# A Minibinder on the DUF6591 Domain: Strands, Loops and Helix

## The surface being covered

What does the binder cover? The target is a DUF6591 domain-containing protein from Paratractidigestivibacter sp., and the sequence shown may be one domain of it. The binder is a 65-residue minibinder that lays a strand along a target strand, a sheet face over a patch mixing aromatic and charged residues, and a helix over a greasy ridge. Structures and outcomes alike are computed here, not measured, and whether any of these designs really binds is unknown.

Target sequence: MWESDSLFKVSIESPRELTELTWPTVGPASVVPAPESTMGKTDVNTSDRYCVWIGNTPIKSYSAYVDKLMSAGFNVDYSRSEKWFKAKNAEGYDILAEYLGYDTMYIWVDVPEE

Starting binder sequence: REPFNVYVNIEPDGDGIEVRFRIIPPGDSPNLLTAYFPLDTSPEEIKRKTIAIIRKFVNEYLASQ

A model of the two together, with the target as the first chain:
Amino acid sequence: MWESDSLFKVSIESPRELTELTWPTVGPASVVPAPESTMGKTDVNTSDRYCVWIGNTPIKSYSAYVDKLMSAGFNVDYSRSEKWFKAKNAEGYDILAEYLGYDTMYIWVDVPEE
Amino acid sequence: REPFNVYVNIEPDGDGIEVRFRIIPPGDSPNLLTAYFPLDTSPEEIKRKTIAIIRKFVNEYLASQ
């Protein structure tokens, strides 16, 4: 943790220790294409949210992964830059994909709001 | 009250230093911000200005609720 007070906690993104990761076949992760890389670290894994660091992902591979997300239907209300992508699919799943540098991307998937 | 969780990515970008923010209000999806500092900006100054940017965002977000 880099800074904390009663209103917010600030952390610096830094390289994580990555291990072999099997992409989930159930829950929120199952609605997005699996990344090509199998090196990762799970941040959040609940029935409502899946968040993960995925390594071995140079920026061109990150861009290709975002293309796959859009082709899979994550193209509703989307915003895309070189290093950030945010979108929904038709069912209302919300995705964020960020290129962090050091050949690592971060993927965030939320289930639809009730 | 739960705090905002904020993740900051700092890296060189061309002739400057890019700071990307992922600011997560409690119960909400991330808000994305970017700031840019000269290459000769000290780590201490970057941290101070980054915290100031976050505090301003959080205060404005809360005032708008």
């Amino acid at each position: 943790m880099w800074e904390s007070d009663s209103l917010f906690k600030v952390s610096i993104e830094s390289p994580r220790e990555l291990t072999e990761l099997t992409w989930p076949t159930v829950g929120p992760a199952s609605v997005v294409p699996a990344p090509e890389s199998t090196m990762g670290k799970t941040d959040v894994n609940t029935s409502d949210r899946y968040c993960v660091w995925i390594g071995n992902t140079p920026i061109k591979s990150y861009s290709a992964y975002v293309d796959k997300l859009m082709s899979a239907g994550f193209n509703v209300d989307y915003s895309r830059s070189e290093k950030w992508f945010k979108a929904k699919n038709a069912e209302g799943y919300d995705i964020l994909a960020e290129y962090l540098g050091y050949d690592t991307m971060y993927i965030w998937v939320d289930v639809p709001e009730e | 009250r739960e705090p905002f969780n904020v993740y900051v990515n700092i890296e060189p970008d061309g002739d400057g230093i890019e700071v990307r923010f992922r600011i997560i209000p409690p119960g909400d999806s991330p808000n994305l911000l970017t700031a840019y500092f000269p290459l000769d900006t000290s780590p201490e100054e970057i941290k101070r200005k980054t915290i100031a940017i976050i505090r301003k965002f959080v205060n404005e977000y809360l005032a708008s609720q």

Which contacts does the starting design make? Binder strand 1 (F4, V6, V8) pairs backbone to backbone with target residues L7, K9, S11 and E13. Binder R20 and R22 reach acidic E98 on the target, beside W84, L96 and Y106. Binder helix residues I51, I54 and V58 cover target F8 and its neighbors.

## Strand 1 and the arginine on strand 2

Does V8I, in the middle of binder strand 1, affect how the binder binds the target?

Result: It doesn't appear to; predicted binding is about the same, and the parent stays as it is. V8 rests against target I12 while its backbone pairs with S11 and E13. I8 keeps all of that and also reaches W2 and V10. The likely reason for the small effect is that one greasy side chain replaces another only slightly smaller.

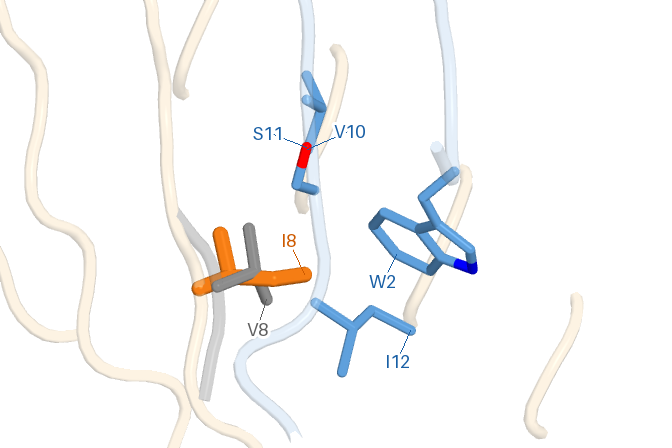
V8I beside target residues W2, V10, S11 and I12, with the old side chain in gray, the new one in orange and the target's residues in blue. Throughout, dashed lines are the polar contacts of just the one model drawn; the discussion ignores those that don't recur across predictions.

What is the expected outcome of R20H, on binder strand 2, relative to the parent?

Result: Likely impaired, so the parent is kept. R20 forms a salt bridge with target E98, hydrogen-bonds to the backbone of Y99 and lies along W84, although it also sits near the like-charged K83. The model does not place H20 reliably, so its contacts can't be read. Histidine is shorter and carries less positive charge, which probably makes it a poorer partner for E98.

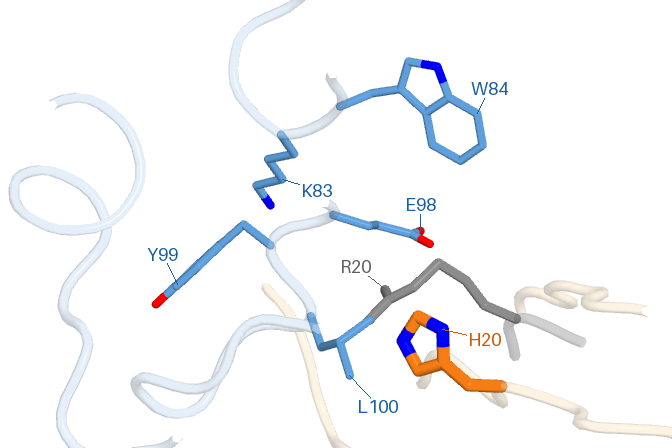
R20H beside target residues K83, W84, E98, Y99 and L100.

Does Y7W, on binder strand 1, strengthen or weaken the complex with the target?

Result: It strengthens it, by prediction, and W7 joins the parent. Y7 touches target S11 and E13; W7 keeps both and extends to I12 and R16. The larger aromatic surface plausibly accounts for the gain.

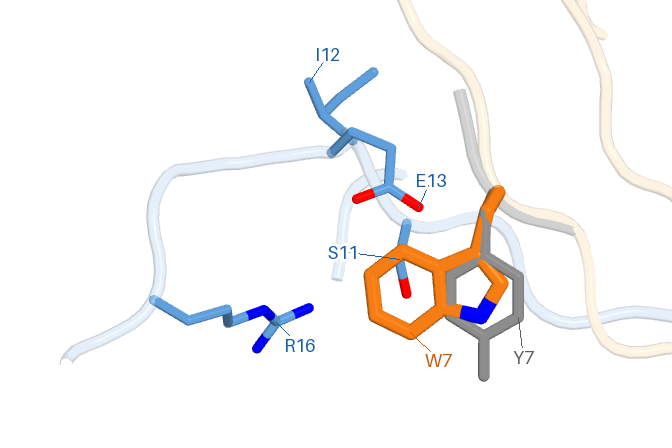
Y7W beside target residues S11, I12, E13 and R16.

## Strand 3, and strands 1 and 2 together

Should L32I, on binder strand 3, go into the next parent?

Result: Yes; it seems to boost binding by a large margin, and I32 is carried forward. L32 lies against target W84, K86 and L96, while I32 keeps only W84 and L96. Nearby, binder R20 now lies along target E98 and is no longer crowded by K83, which may help by easing a clash of like charges. Still, the contacts don't explain so large a gain.

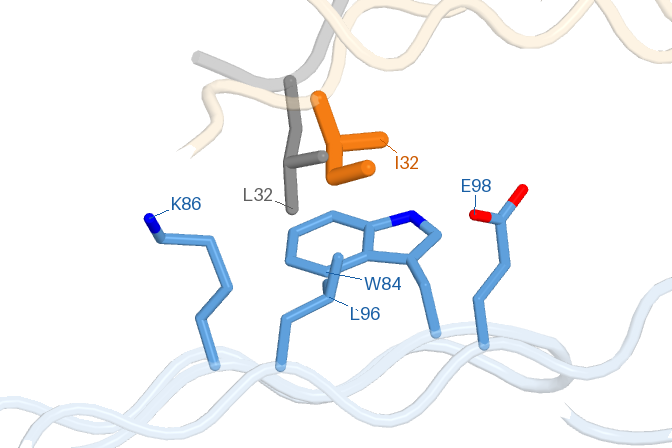
L32I beside target residues W84, K86, L96 and E98.

Is the pair W7M and R22E, on binder strands 1 and 2, likely to be harmful to binding?

Result: Yes, likely very harmful, and neither substitution is kept. W7 covers target S11, I12, E13 and R16; R22 forms salt bridges with E13 and E98 and touches L96 and Y106. The model gives no dependable position for M7 or E22. Placing a negative charge near two acidic residues is a probable problem, but losing the tryptophan may matter too, and this round can't separate them.

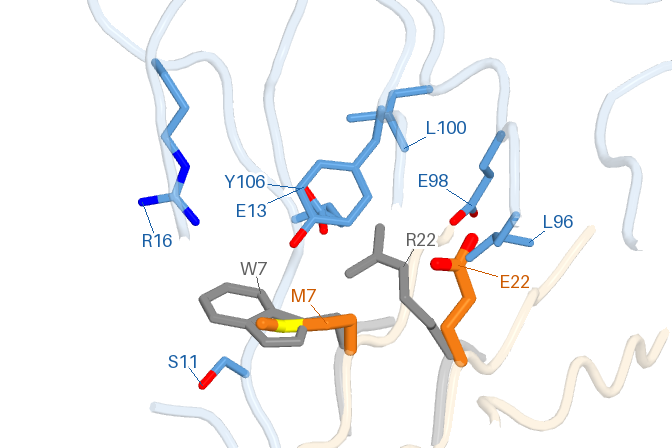
W7M and R22E, laid onto the earlier design's pose, beside target residues S11, E13, R16, L96, E98, L100 and Y106.

## The helix end and the outer sheet

Does N59S, near the end of the binder helix, affect how the binder binds the target?

Result: It doesn't appear to; predicted binding is about level, and the parent is unchanged. N59 has only a glancing contact with target L7, and S59 has no lasting one. With so little at stake here, a smaller polar residue probably changes little.

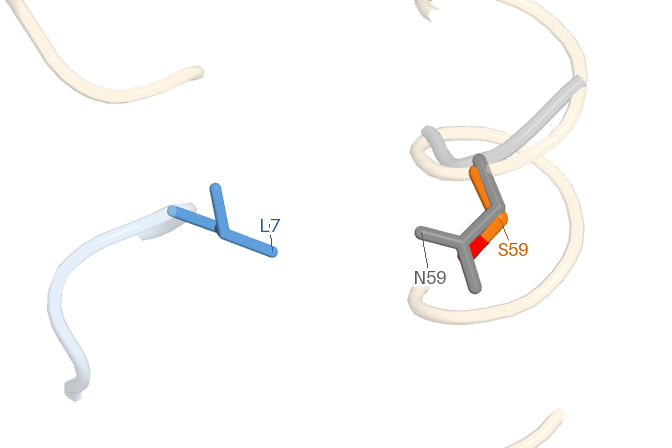
N59S beside target residue L7.

What is the expected outcome of E11Y with G16K, on binder strands 1 and 2, relative to the parent?

Result: Likely improved, and both substitutions enter the parent. E11 has a salt bridge with target K83, which Y11 gives up for a faint touch. Position 16 has no lasting target contact before or after. Elsewhere, binder K47 gains a salt bridge with target E3, while binder I10 loses its contact with W2. These contacts don't clearly explain the gain, and the round doesn't show which substitution provides it.

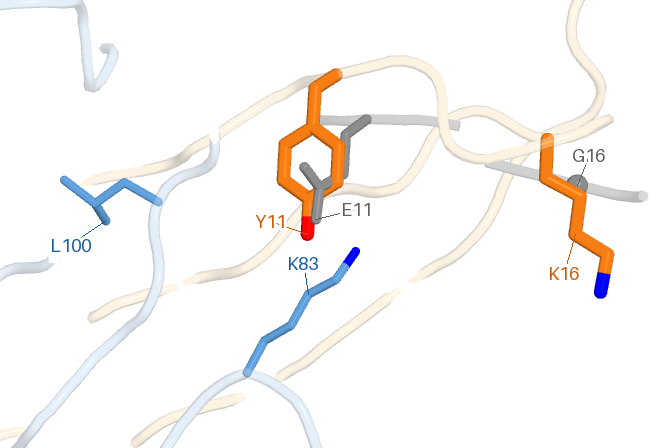
E11Y and G16K, with target residues K83 and L100.

Does V19A with I46V, on binder strand 2 and the helix, strengthen or weaken the complex with the target?

Result: It weakens it severely, by prediction, and the parent stands. Neither V19 nor I46 has a lasting target contact, and neither replacement is placed with confidence. Both changes trim greasy side chains, so the harm may come through the binder's own packing. That is an inference, and the two effects remain tangled.

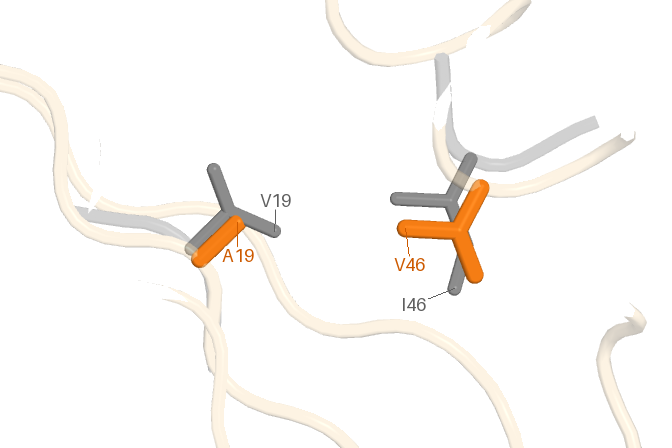
V19A and I46V, with no target residue close enough to be drawn.

## The polar contacts of strands 1 and 2

Should R20D, on binder strand 2, go into the next parent?

Result: No; it seems to undermine binding badly. R20 lies against target W84 and E98, forms a salt bridge with E98 and hydrogen-bonds to the backbone of Y99. D20 keeps only a slight contact with E98, and binder R22 loses its touch on W108. The likely reason is reversed charge: aspartate and E98 are both negative.

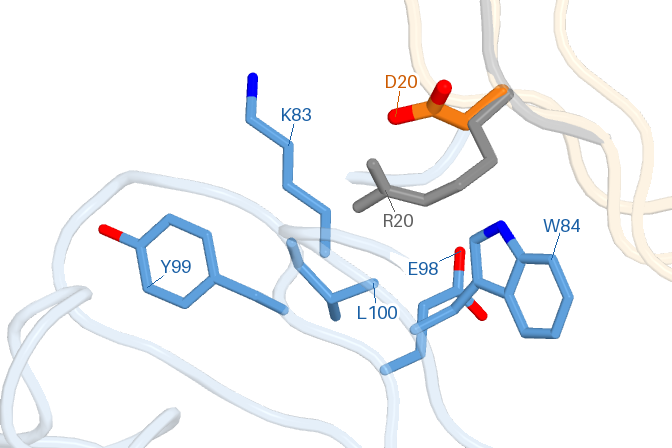
R20D beside target residues K83, W84, E98, Y99 and L100.

Is N9D, on binder strand 1, likely to be harmful to binding?

Result: Yes, likely very harmful, so N9 remains. Its side chain hydrogen-bonds to the backbone of target L100, and it also sits against E13. D9 has no trustworthy modelled position. Aspartate is almost the same size but negative, so repulsion from E13 is a reasonable suspect.

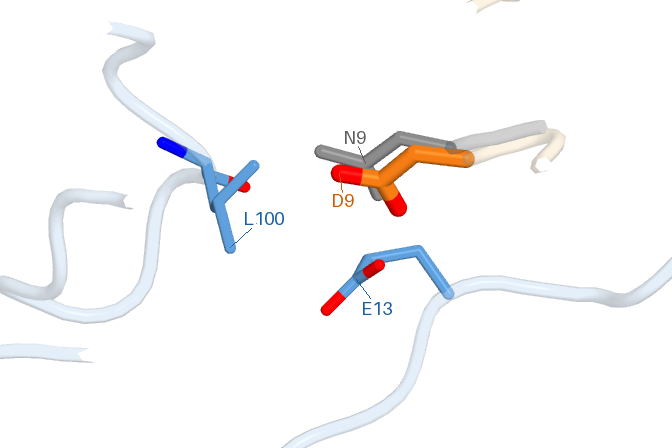
N9D, laid onto the earlier design's pose, beside target residues E13 and L100.

Does N5R with Y11E, both on binder strand 1, affect how the binder binds the target?

Result: It seems to: predicted binding weakens greatly, and the parent is retained. N5 grazes target K9, and Y11 grazes K83. Neither new side chain is positioned reliably. R5 may bring a positive charge toward the positive K9, while Y11E restores the starting residue at that position. The share of each in the loss is unknown.

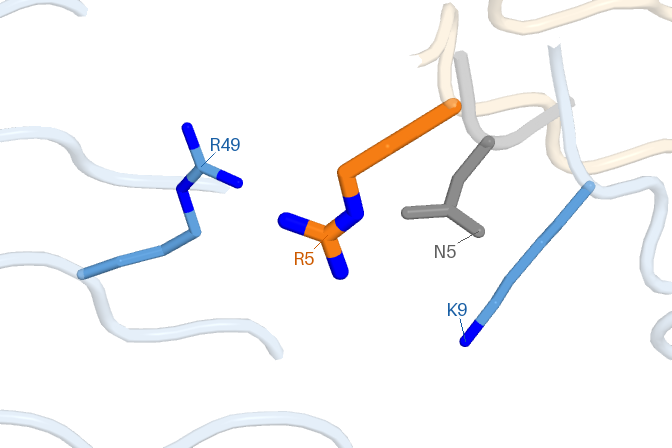
N5R beside target residues K9 and R49.

What is the expected outcome of R20Y, on binder strand 2, relative to the parent?

Result: Likely impaired, and by a wide margin; R20 stays. Y20 still lies against target W84 and E98 and hydrogen-bonds to E98, but the salt bridge and the hydrogen bond to the backbone of Y99 are gone. Farther off, binder W7 loses I12 and binder S29 loses its hydrogen bond to D110, though binder I10 gains W2. The missing positive charge probably matters most, since tyrosine keeps the packing.

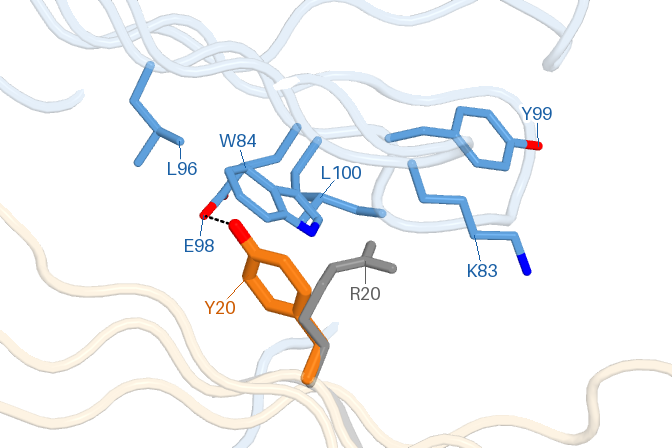
R20Y beside target residues K83, W84, L96, E98, Y99 and L100.

## The greasy contacts, the loop and the sheet center

Does V8A with I24L, on binder strands 1 and 2, strengthen or weaken the complex with the target?

Result: It weakens it sharply, by prediction, and neither is adopted. V8 touches target W2, V10 and I12; A8 loses all three but keeps the backbone pairing with S11 and E13. L24 holds the W108 contact of I24 and adds R49. Binder W7 also loses S11 and I12. Alanine's small size is a plausible cause, but I24L isn't ruled out.

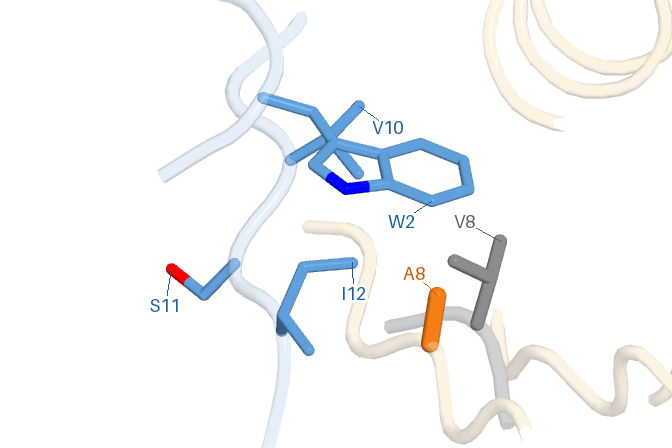
V8A beside target residues W2, V10, S11 and I12.

Should P30F with I54T, in a binder loop and on the helix, go into the next parent?

Result: No; the pair seems to undermine binding heavily. P30 makes a hydrogen bond to target K86 through its own backbone and rests on L96 and W108, while I54 covers F8 and V10. The model is unsure where F30 and T54 lie. Phenylalanine may be too bulky for the loop, and threonine is more polar than the greasy spot it faces; the round can't divide the blame.

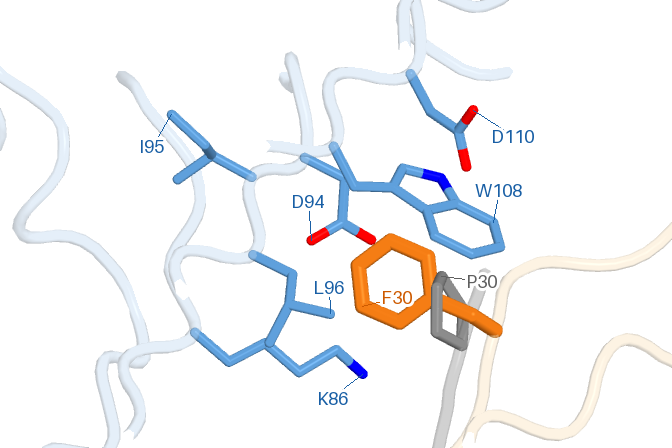
P30F beside target residues K86, D94, I95, L96, W108 and D110.

Is R22F, on binder strand 2, likely to be harmful to binding?

Result: Yes, likely very harmful, and R22 is kept. It has salt bridges with target E13 and E98 and contacts L96, Y106 and W108. F22 lacks a dependable modelled position. Phenylalanine could suit the greasy neighbors, but it has no charge to offer the two acids, which probably costs more.

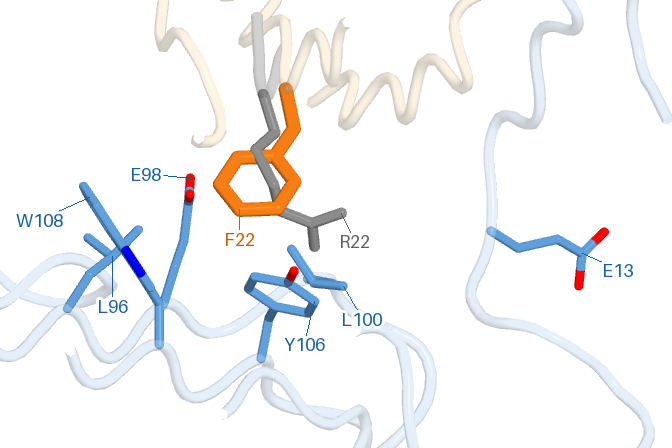
R22F beside target residues E13, L96, E98, L100, Y106 and W108.

Does V8Y, on binder strand 1, affect how the binder binds the target?

Result: It seems to: predicted binding weakens greatly, leaving the parent as it was. V8 fits against target W2, V10 and I12 with its backbone paired to S11 and E13. Y8 can't be placed with confidence. Tyrosine is much larger and probably doesn't fit where valine and isoleucine do.

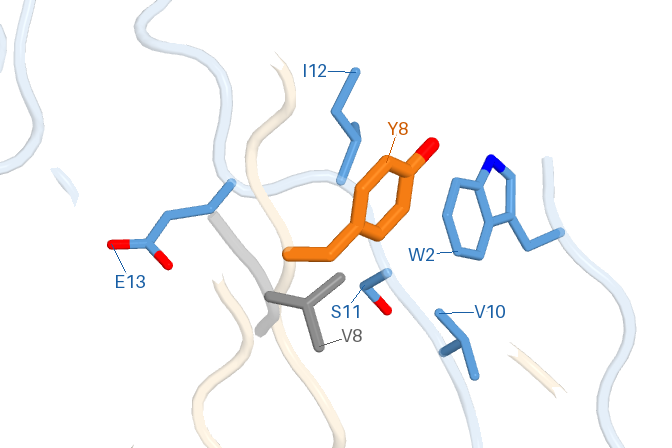
V8Y beside target residues W2, V10, S11, I12 and E13.

## The complex and what this target wants

Which design ranks best overall? It is the parent carrying Y7W, L32I, E11Y and G16K, predicted to bind far better than the start.

Final binder sequence: REPFNVWVNIYPDGDKIEVRFRIIPPGDSPNILTAYFPLDTSPEEIKRKTIAIIRKFVNEYLASQ

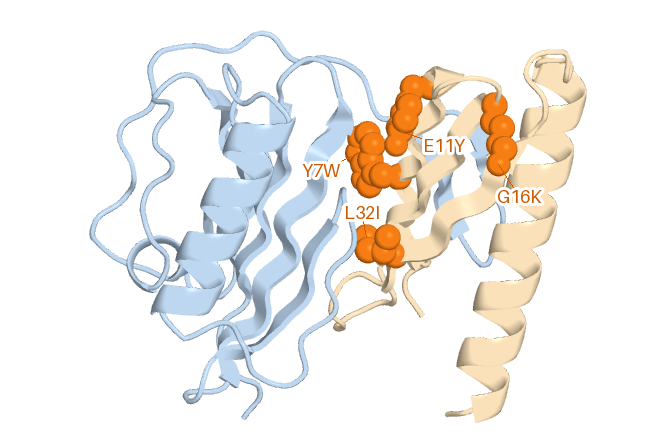
The whole final complex, with the target in pale blue, the binder in pale orange and the side chains that differ from the start as orange spheres.

What do the predictions favor in a binder for this target? On strand 1, position 7 favors a broad aromatic, with tryptophan ahead of tyrosine. Position 8 accepts valine or isoleucine; tyrosine looks too large, and alanine looks too small, though it was tried only alongside I24L. Position 9 favors neutral asparagine over aspartate near target E13.

On strand 2, positions 20 and 22 favor arginine, facing target E98 and, for R22, E13 as well. Histidine, aspartate and tyrosine all lose ground at 20, as does phenylalanine at 22; glutamate at 22 fares badly too, but only together with W7M. On strand 3, position 32 prefers isoleucine to leucine against target W84 and L96.

What deserves caution? Keep P30 and the greasy helix face over target F8 and V10, since the one round that alters both fares badly. Leave V19 and I46 alone for the same reason, even though they don't touch the target. Position 59 appears tolerant. The benefit of Y11 and K16 is known only as a pair. Above all, the predictions advise against adding negative charge near target E13 and E98.